# Side-chain requirements of a minibinder for a plasma kallikrein Apple domain

A tyrosine on a β-strand is the most distinctive residue of this site on an Apple domain of human plasma kallikrein, offering both a broad ring for packing and a hydroxyl for hydrogen bonding.

Target sequence: CHSKIYPGVDFGGEELNVTFVKGVNVCQETCTKMIRCQFFTYSLLPEDCKEEKCKCFLRLSMDGSPTRIAYGTQGSSGYSLRLC

Starting minibinder, 73 residues: VTESIVKEIEEQYKELAKEYKGTGVSVNEFKVMFEIVTMLKILKRVGNPEKVQKELKEVIDKVFEKNLPEYLA

Backbone model:
């Protein structure tokens, strides 16, 4: 079970949805509640945020792992907790 | 990428392999976890992360491939 959230990391994959939420933990919860979501990225880029909410990118891939991992980004990424 | 850094990457593999072998975590998820933990740890300490990132990725992949047979056993 991997509840870790990786700051400064962007998990790339197929987009399921993008929603605005208040915090990275809410983004992880949103992914966990969505049956097809496997991993997420919560962006802290100023253009992705308004007020206290920022974009939560909900993603998947063929094998359940990010298809691209970017480092040094402004945001955090993690996995769905559904399989915990 | 120095010999000291390569040795550190190998030690990181051993620690993570002990934690995750036999836990039901897929090989692909383990590979991703190994890359992320290792990359984040090392990139914090280098002067130009963008210049070294590709070389680090190559070494991380080589260490993973070298040790994968033992992990699967």
């Amino acid at each position: 079970c991997h509840s870790k959230i990786y700051p400064g990391v962007d998990f790339g994959g197929e987009e399921l949805n993008v929603t605005f939420v208040k915090g990275v933990n809410v983004c992880q919860e949103t992914c966990t509640k969505m049956i097809r979501c496997q991993f997420f990225t919560y962006s802290l880029l100023p253009e992705d945020c308004k007020e206290e909410k920022c974009k939560c990118f909900l993603r998947l891939s063929m094998d359940g792992s990010p298809t691209r991992i970017a480092y040094g980004t402004q945001g955090s990424s993690g996995y769905s907790l559904r399989l915990c | 990428v120095t010999e000291s850094i390569v040795k550190e990457i190998e030690e990181q593999y051993k620690e993570l392999a002990k934690e995750y072998k036999g836990t039901g975590v897929s090989v692909n998820e383990f590979k991703v976890m190994f890359e992320i933990v290792t990359m984040l740890k090392i990139l914090k300490r280098v002067g130009n992360p963008e210049k070294v990132q590709k070389e680090l990725k190559e070494v991380i992949d080589k260490v993973f491939e070298k040790n994968l047979p033992e992990y699967l056993a």

That residue is target Tyr71. In the starting complex it is surrounded by Glu35, Met39, Leu40 and Leu43 from the binder's helix 2 and Gln53 from helix 3. Binder Ile36 rests on target Tyr6, Phe11 and Ile69, while binder Val25 and Met33 reach target His2.

All structures and outcomes described here are computed predictions, and none comes from an experiment. Each mutant is compared with its parent, the best design up to that point.

## 1. T2S/M33Y/E35S/I36V

Predicted binding is essentially unchanged by T2S/M33Y/E35S/I36V. On binder helix 2, Ser35 loses the hydrogen bond to target Tyr71, and Val36 exchanges target Phe11 for Tyr71. The larger Tyr33 adds target Lys4 to the methionine's contacts, so gains may offset losses. The starting design remains the parent.

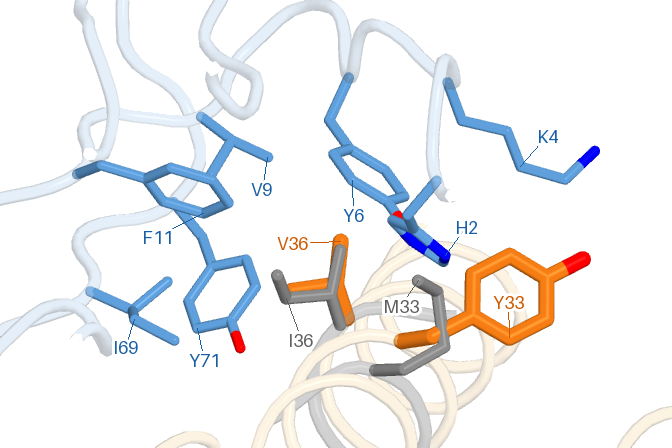
Binder edits I36V/M33Y near target His2, Lys4, Tyr6 and Ile69, with old side chains gray, new ones orange and target residues blue. These views use one predicted model apiece and draw its polar contacts as dashes; the text counts only contacts that most of the models share.

## 2. V25N/E29Y/V32S/L40I

V25N/E29Y/V32S/L40I is predicted to impair binding severely. In the parent, binder Val25 lies against target His2, Leu40 covers target Val9 and Tyr71, and the other two positions only graze the surface. Making two valines polar may remove useful nonpolar surface, but the mutant cannot be placed reliably, so the cause is uncertain.

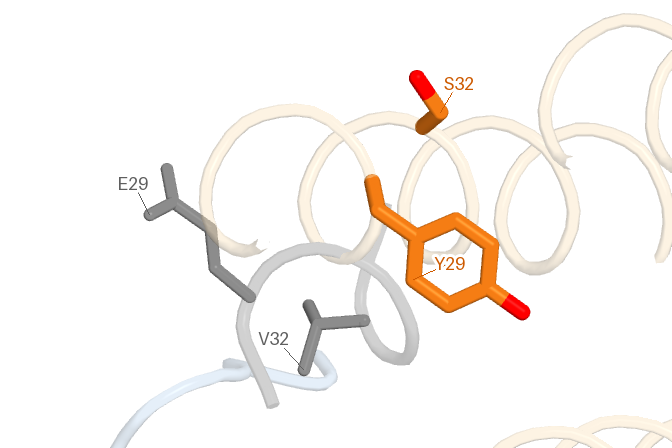
Binder edits V32S/E29Y, with the parent superimposed on the mutant.

## 3. Y20L/N28S/E35Y/M39L

With Y20L/N28S/E35Y/M39L, predicted binding is greatly reduced. Binder Glu35 and Met39 both meet target Tyr71 in the parent, and a bulky ring and a branched leucine may fit around it less readily. No dependable binding geometry emerges to test that idea.

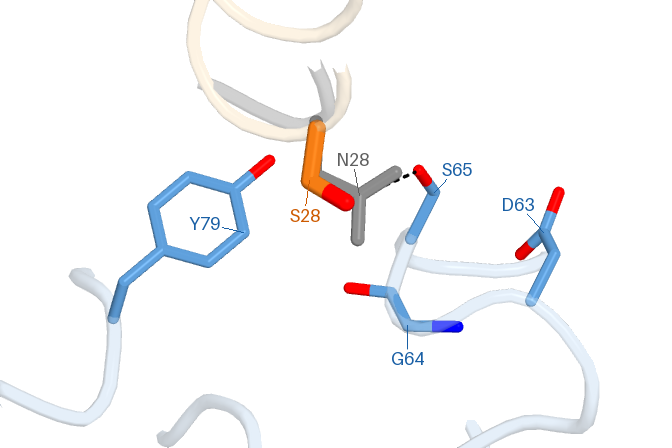
Binder edit N28S near target Asp63, Ser65 and Tyr79, with the parent superimposed.

## 4. Y20H/M33L/I36Q/L43I

Y20H/M33L/I36Q/L43I is expected to hurt badly, and the binder's placement becomes uncertain. Gln36 puts a polar amide where the binder's isoleucine meets target Tyr6, Phe11 and Ile69. Burying an amide without hydrogen-bond partners is costly, which makes this a plausible cause, although the edit is not isolated.

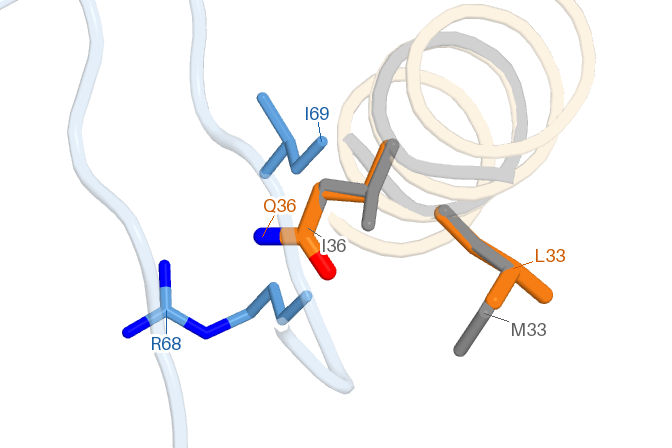
Binder edits I36Q/M33L with target Arg68 and Ile69, the parent overlaid on the mutant.

## 5. L16F/Y20F/M33E/N67D

L16F/Y20F/M33E/N67D leaves predicted binding about level. Of these binder positions, only 33 contacts the target. Its glutamate gives up target His2 but forms a salt bridge with Lys4 and a hydrogen bond to Tyr6. That patch appears to accept a carboxylate, though with no net benefit here, and the edits are not kept.

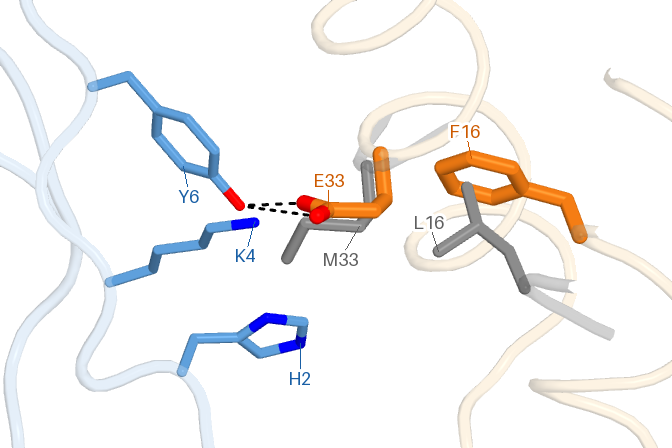
Binder edits M33E/L16F with target His2, Lys4 and Tyr6.

## 6. L40Q/N48F

L40Q/N48F is predicted to improve binding. Binder Leu40 offers only packing, against target Val9 and Tyr71. Glutamine stays against Tyr71 and adds a hydrogen bond to the backbone of target Pro7, whose carbonyl suits an amide donor.

In the binder loop after helix 2, Phe48 reaches target Tyr71 and Gly72, where asparagine makes no lasting contact. Either edit could supply the gain, and both pass into the new parent.

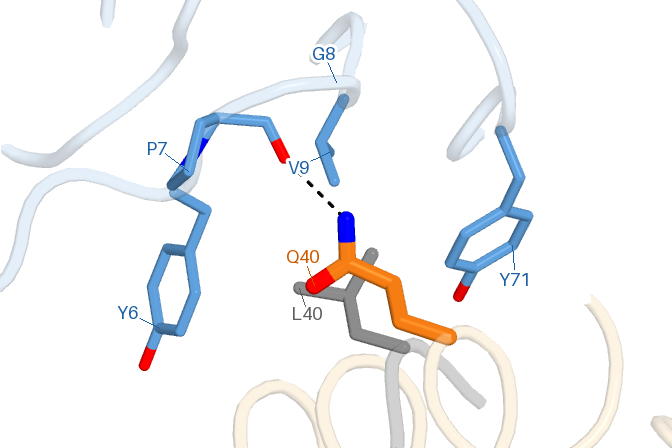
Binder edit L40Q beside target Pro7, Val9 and Tyr71.

## 7. E29Q/M33Y/F48D/V52L

After E29Q/M33Y/F48D/V52L, predicted binding is much the same. Binder Gln29 shifts from target His2 to Tyr79, and binder Tyr33 spreads across target His2, Lys4 and Tyr6. Meanwhile, target Tyr71 loses its packing with binder positions 43 and 48. The two ends of the interface may compensate for each other, and the parent stands.

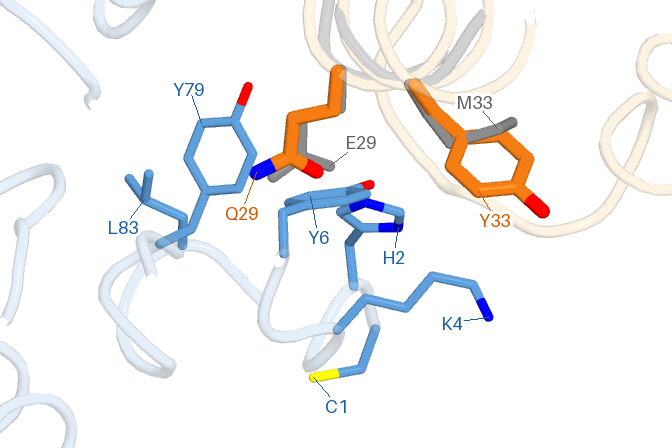
Binder edits M33Y/E29Q near target His2, Lys4, Tyr6 and Tyr79.

## 8. T2S/E29Q/I36V/V37E

With T2S/E29Q/I36V/V37E, the modelled interface improves. On binder helix 2, Val37 has no stable partner, whereas the longer, charged Glu37 forms a salt bridge with target Lys4 and both packs against and hydrogen-bonds to target Tyr6. Binder Glu19 and Tyr20, on helix 1, now engage that lysine too.

Binder Val36 keeps target Tyr6, Phe11 and Ile69, while Gln29 again moves to target Tyr79. Both edits have appeared separately in neutral mutants, so the gain may come from Glu37 or from the combination. All four edits are carried forward, including Ser2, which lacks target contacts.

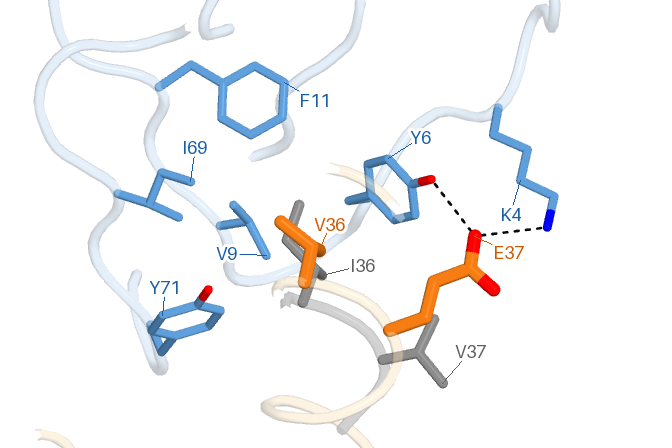
Binder edits I36V/V37E with target Lys4, Tyr6, Phe11 and Ile69.

## 9. Q12N/L16A/K31R/K66E

Q12N/L16A/K31R/K66E is expected to help binding. These positions, spread over the three helices, make no persistent target contact before or after, so their own contacts do not explain the result. Elsewhere, binder Asn28 gains a hydrogen bond to the backbone of target Asp63, and binder Val32 meets target Ile69, perhaps through a small adjustment of the helices. This mutant becomes the parent.

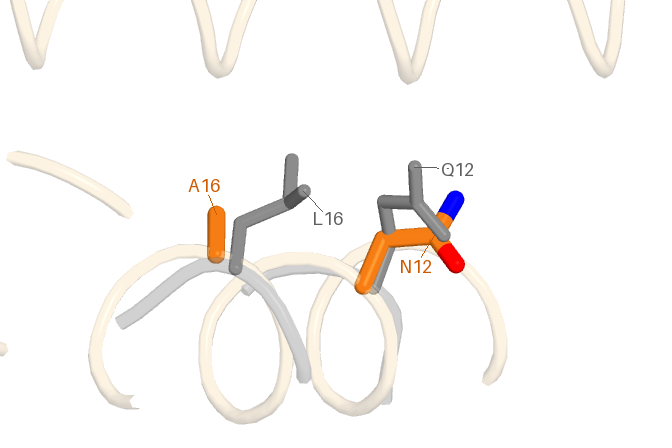
Edits Q12N/L16A on the binder.

## 10. E19T/M39F/Q40L/Q53I

E19T/M39F/Q40L/Q53I sharply reduces predicted binding and yields no trustworthy arrangement of the complex. Binder Thr19 cannot form the salt bridge to target Lys4, and the Leu40 side chain cannot donate a hydrogen bond to target Pro7. The other edits reshape the packing around target Tyr71. Any of these changes could contribute.

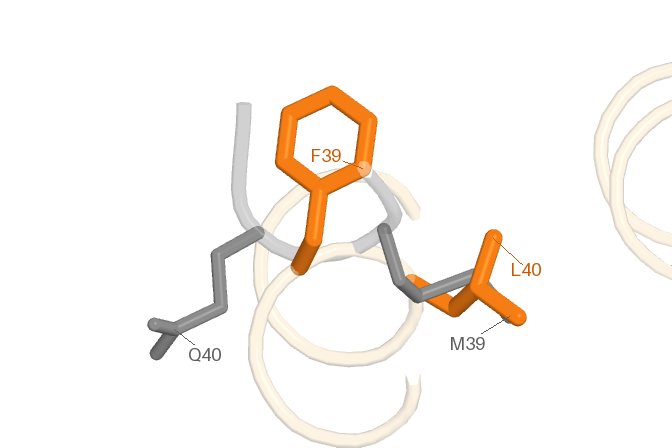
Binder edits Q40L/M39F, with the parent laid over the mutant.

## 11. Y20L/M33W/E37M/Q40Y

Under Y20L/M33W/E37M/Q40Y, the modelled interface deteriorates markedly. Target Lys4 loses its polar bonds to binder positions 19, 20 and 37, and binder Tyr40 leans on target Pro7 without hydrogen-bonding to it. Binder Trp33 covers target His2, Lys4 and Tyr6, but this added bulk appears to be a poor substitute for matched polar groups.

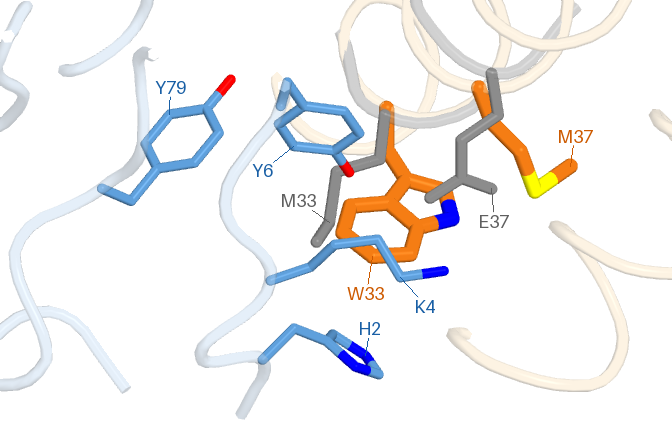
Binder edits M33W/E37M near target His2, Lys4, Tyr6 and Tyr79.

## 12. V36I/E37K/Q40N/F48N

V36I/E37K/Q40N/F48N is predicted to impair binding strongly. Binder Lys37 reverses the charge facing target Lys4 and loses the glutamate's contacts. Binder Asn40 retains an amide but, being a methylene shorter than glutamine, apparently cannot reach the backbone of target Pro7. Binder Asn48 also lets go of target Tyr71 and Gly72, so the loss may have several sources.

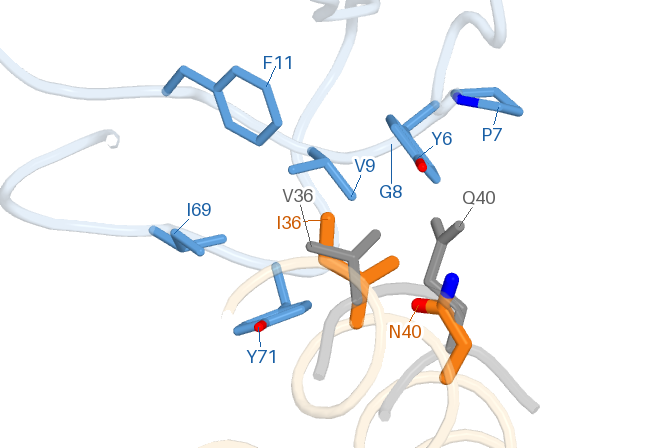
Binder edits V36I/Q40N with target Tyr6, Pro7, Val9 and Tyr71.

## 13. Q29E/V36I

Q29E/V36I, which restores two starting residues, greatly reduces predicted binding. Binder Glu29 leaves target Tyr79 and only brushes His2. Binder Ile36 adds target Val9 to the valine's contacts, yet binder Glu19 loses its salt bridge to target Lys4.

The extra methyl group or the new charge may alter how the binder sits. Because the opposite edits appear separately in neutral mutants 1 and 7, the preference probably depends on their pairing or on the surrounding residues.

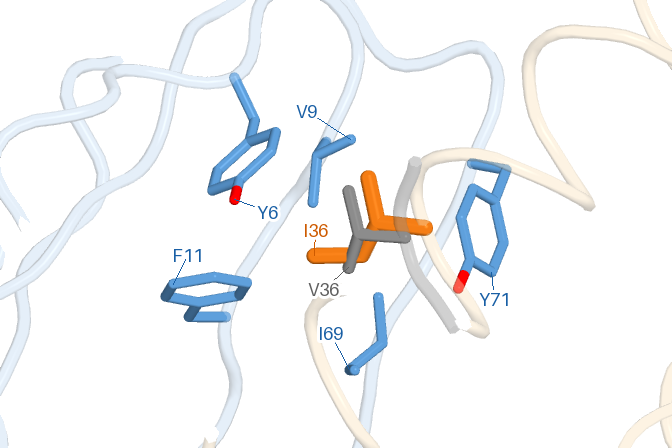
Binder edit V36I among target Tyr6, Val9, Phe11, Ile69 and Tyr71.

## 14. E19T/Q29L/M33L/E37V

E19T/Q29L/M33L/E37V is expected to hurt binding considerably. Both new binder leucines find partners, Leu29 retaining target Tyr79 and Leu33 moving to target His2 and Tyr6. Binder Thr19 and Val37, however, are short and uncharged and fall out of contact. Losing their salt bridges to target Lys4 is the likeliest explanation.

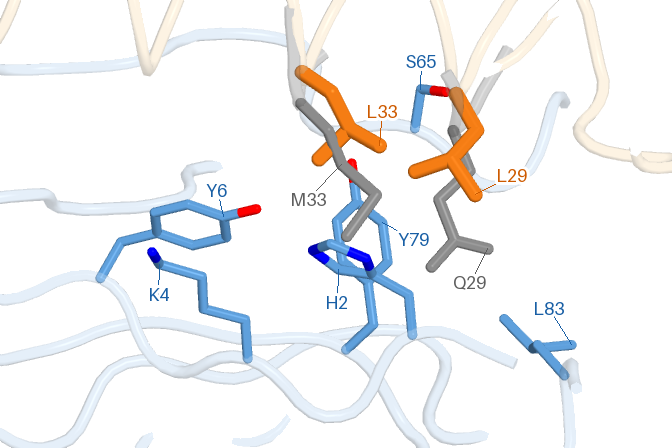
Binder edits M33L/Q29L near target His2, Tyr6 and Tyr79.

## 15. N12Q/Y13F/F48L/P49D

N12Q/Y13F/F48L/P49D makes little difference to predicted binding. Binder Leu48 keeps target Gly72 but not Tyr71, and the other edited residues stay off the interface. Together with mutant 7, this suggests that an aromatic ring at binder position 48 is dispensable. The parent is retained.

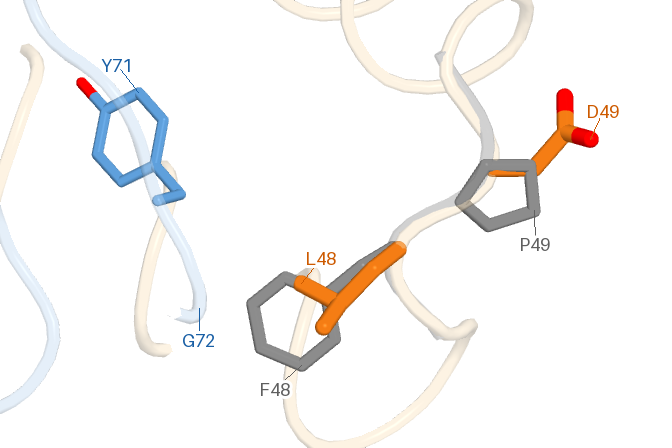
Binder edits F48L/P49D beside target Tyr71 and Gly72.

## 16. Q29E/V36I/E37L/R45K

With Q29E/V36I/E37L/R45K, the modelled interface deteriorates substantially. Binder Leu37 merely skims target Lys4 and cannot reproduce the glutamate's polar bonds, and binder Glu19 and Tyr20 lose their bonds to that lysine as well. Since Q29E/V36I already causes a large predicted loss, the leucine's share is unknown.

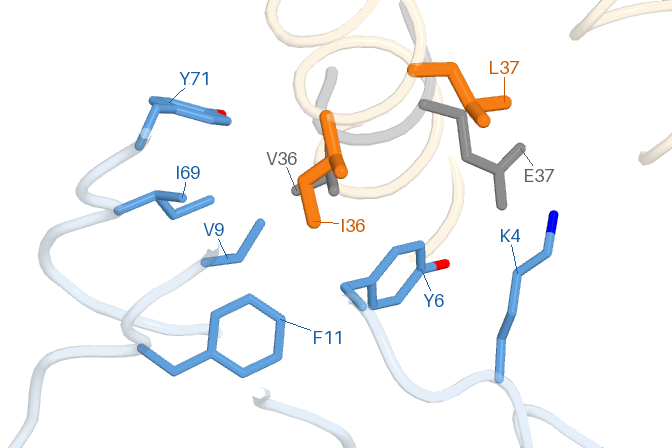
Binder edits V36I/E37L with target Lys4, Tyr6, Val9 and Phe11.

## 17. T23N/E35W/E37W/F48V

For T23N/E35W/E37W/F48V, predicted binding is heavily reduced, and no reliable complex is obtained. Tryptophans replace the binder glutamates that bond to target Tyr71, Lys4 and Tyr6, while the loop edits alter residues resting on target His2, Tyr71 and Gly72. Crowding and lost polar bonds are both plausible causes.

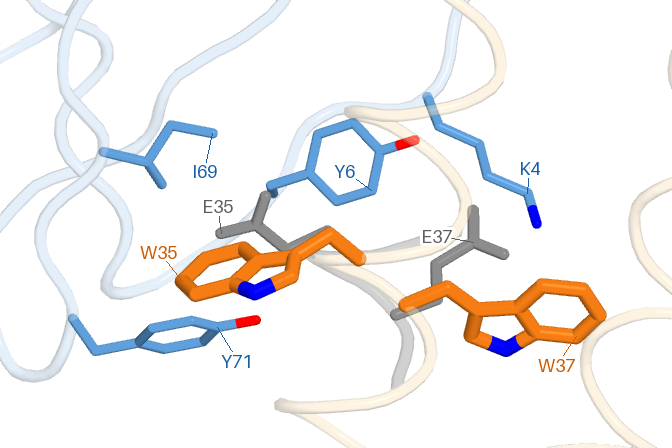
Binder edits E35W/E37W with target Lys4, Tyr6, Ile69 and Tyr71.

## What the target asks of a binder

Mutant 9 is the best design overall, with predicted binding far better than that of the start. It combines L40Q/N48F, T2S/E29Q/I36V/V37E and Q12N/L16A/K31R/K66E.

Final sequence: VSESIVKEIEENYKEAAKEYKGTGVSVNQFRVMFEVETMQKILKRVGFPEKVQKELKEVIDKVFEENLPEYLA

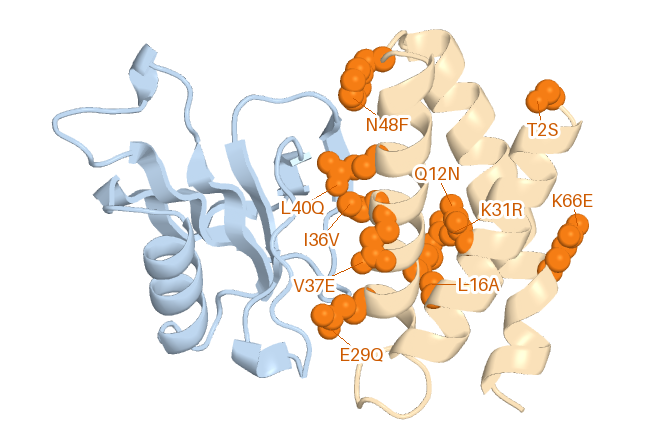
The final complex, with the target pale blue, the binder pale orange and side chains that differ from the start as orange spheres.

The predictions favor a helix with a compact nonpolar centre. Binder Val32 and Val36 share target Phe11 and Ile69, with binder Gln29 alongside on target Tyr79. Target Tyr71 stays enclosed by binder Met39, Gln40, Leu43, Phe48 and Gln53, and hydrogen-bonded to binder Glu35.

Around this centre they favor polar side chains of suitable charge and reach. Binder Glu37 and Glu19 pair with target Lys4, supported by binder Tyr20, while binder Gln40 and Asn28 bond to the target backbone at Pro7 and Asp63, respectively. Binder positions 33 and 48 appear more tolerant of substitution.

The predictions argue against nonpolar or positive residues at binder position 37, against replacing Gln40 with leucine, tyrosine or asparagine, and against restoring Glu29 and Ile36 together. Polar residues at 32 or 36 and large aromatics at 35 also occur only in mutants with much weaker predicted binding. Because every mutant carries several edits, these preferences are best supported as combinations.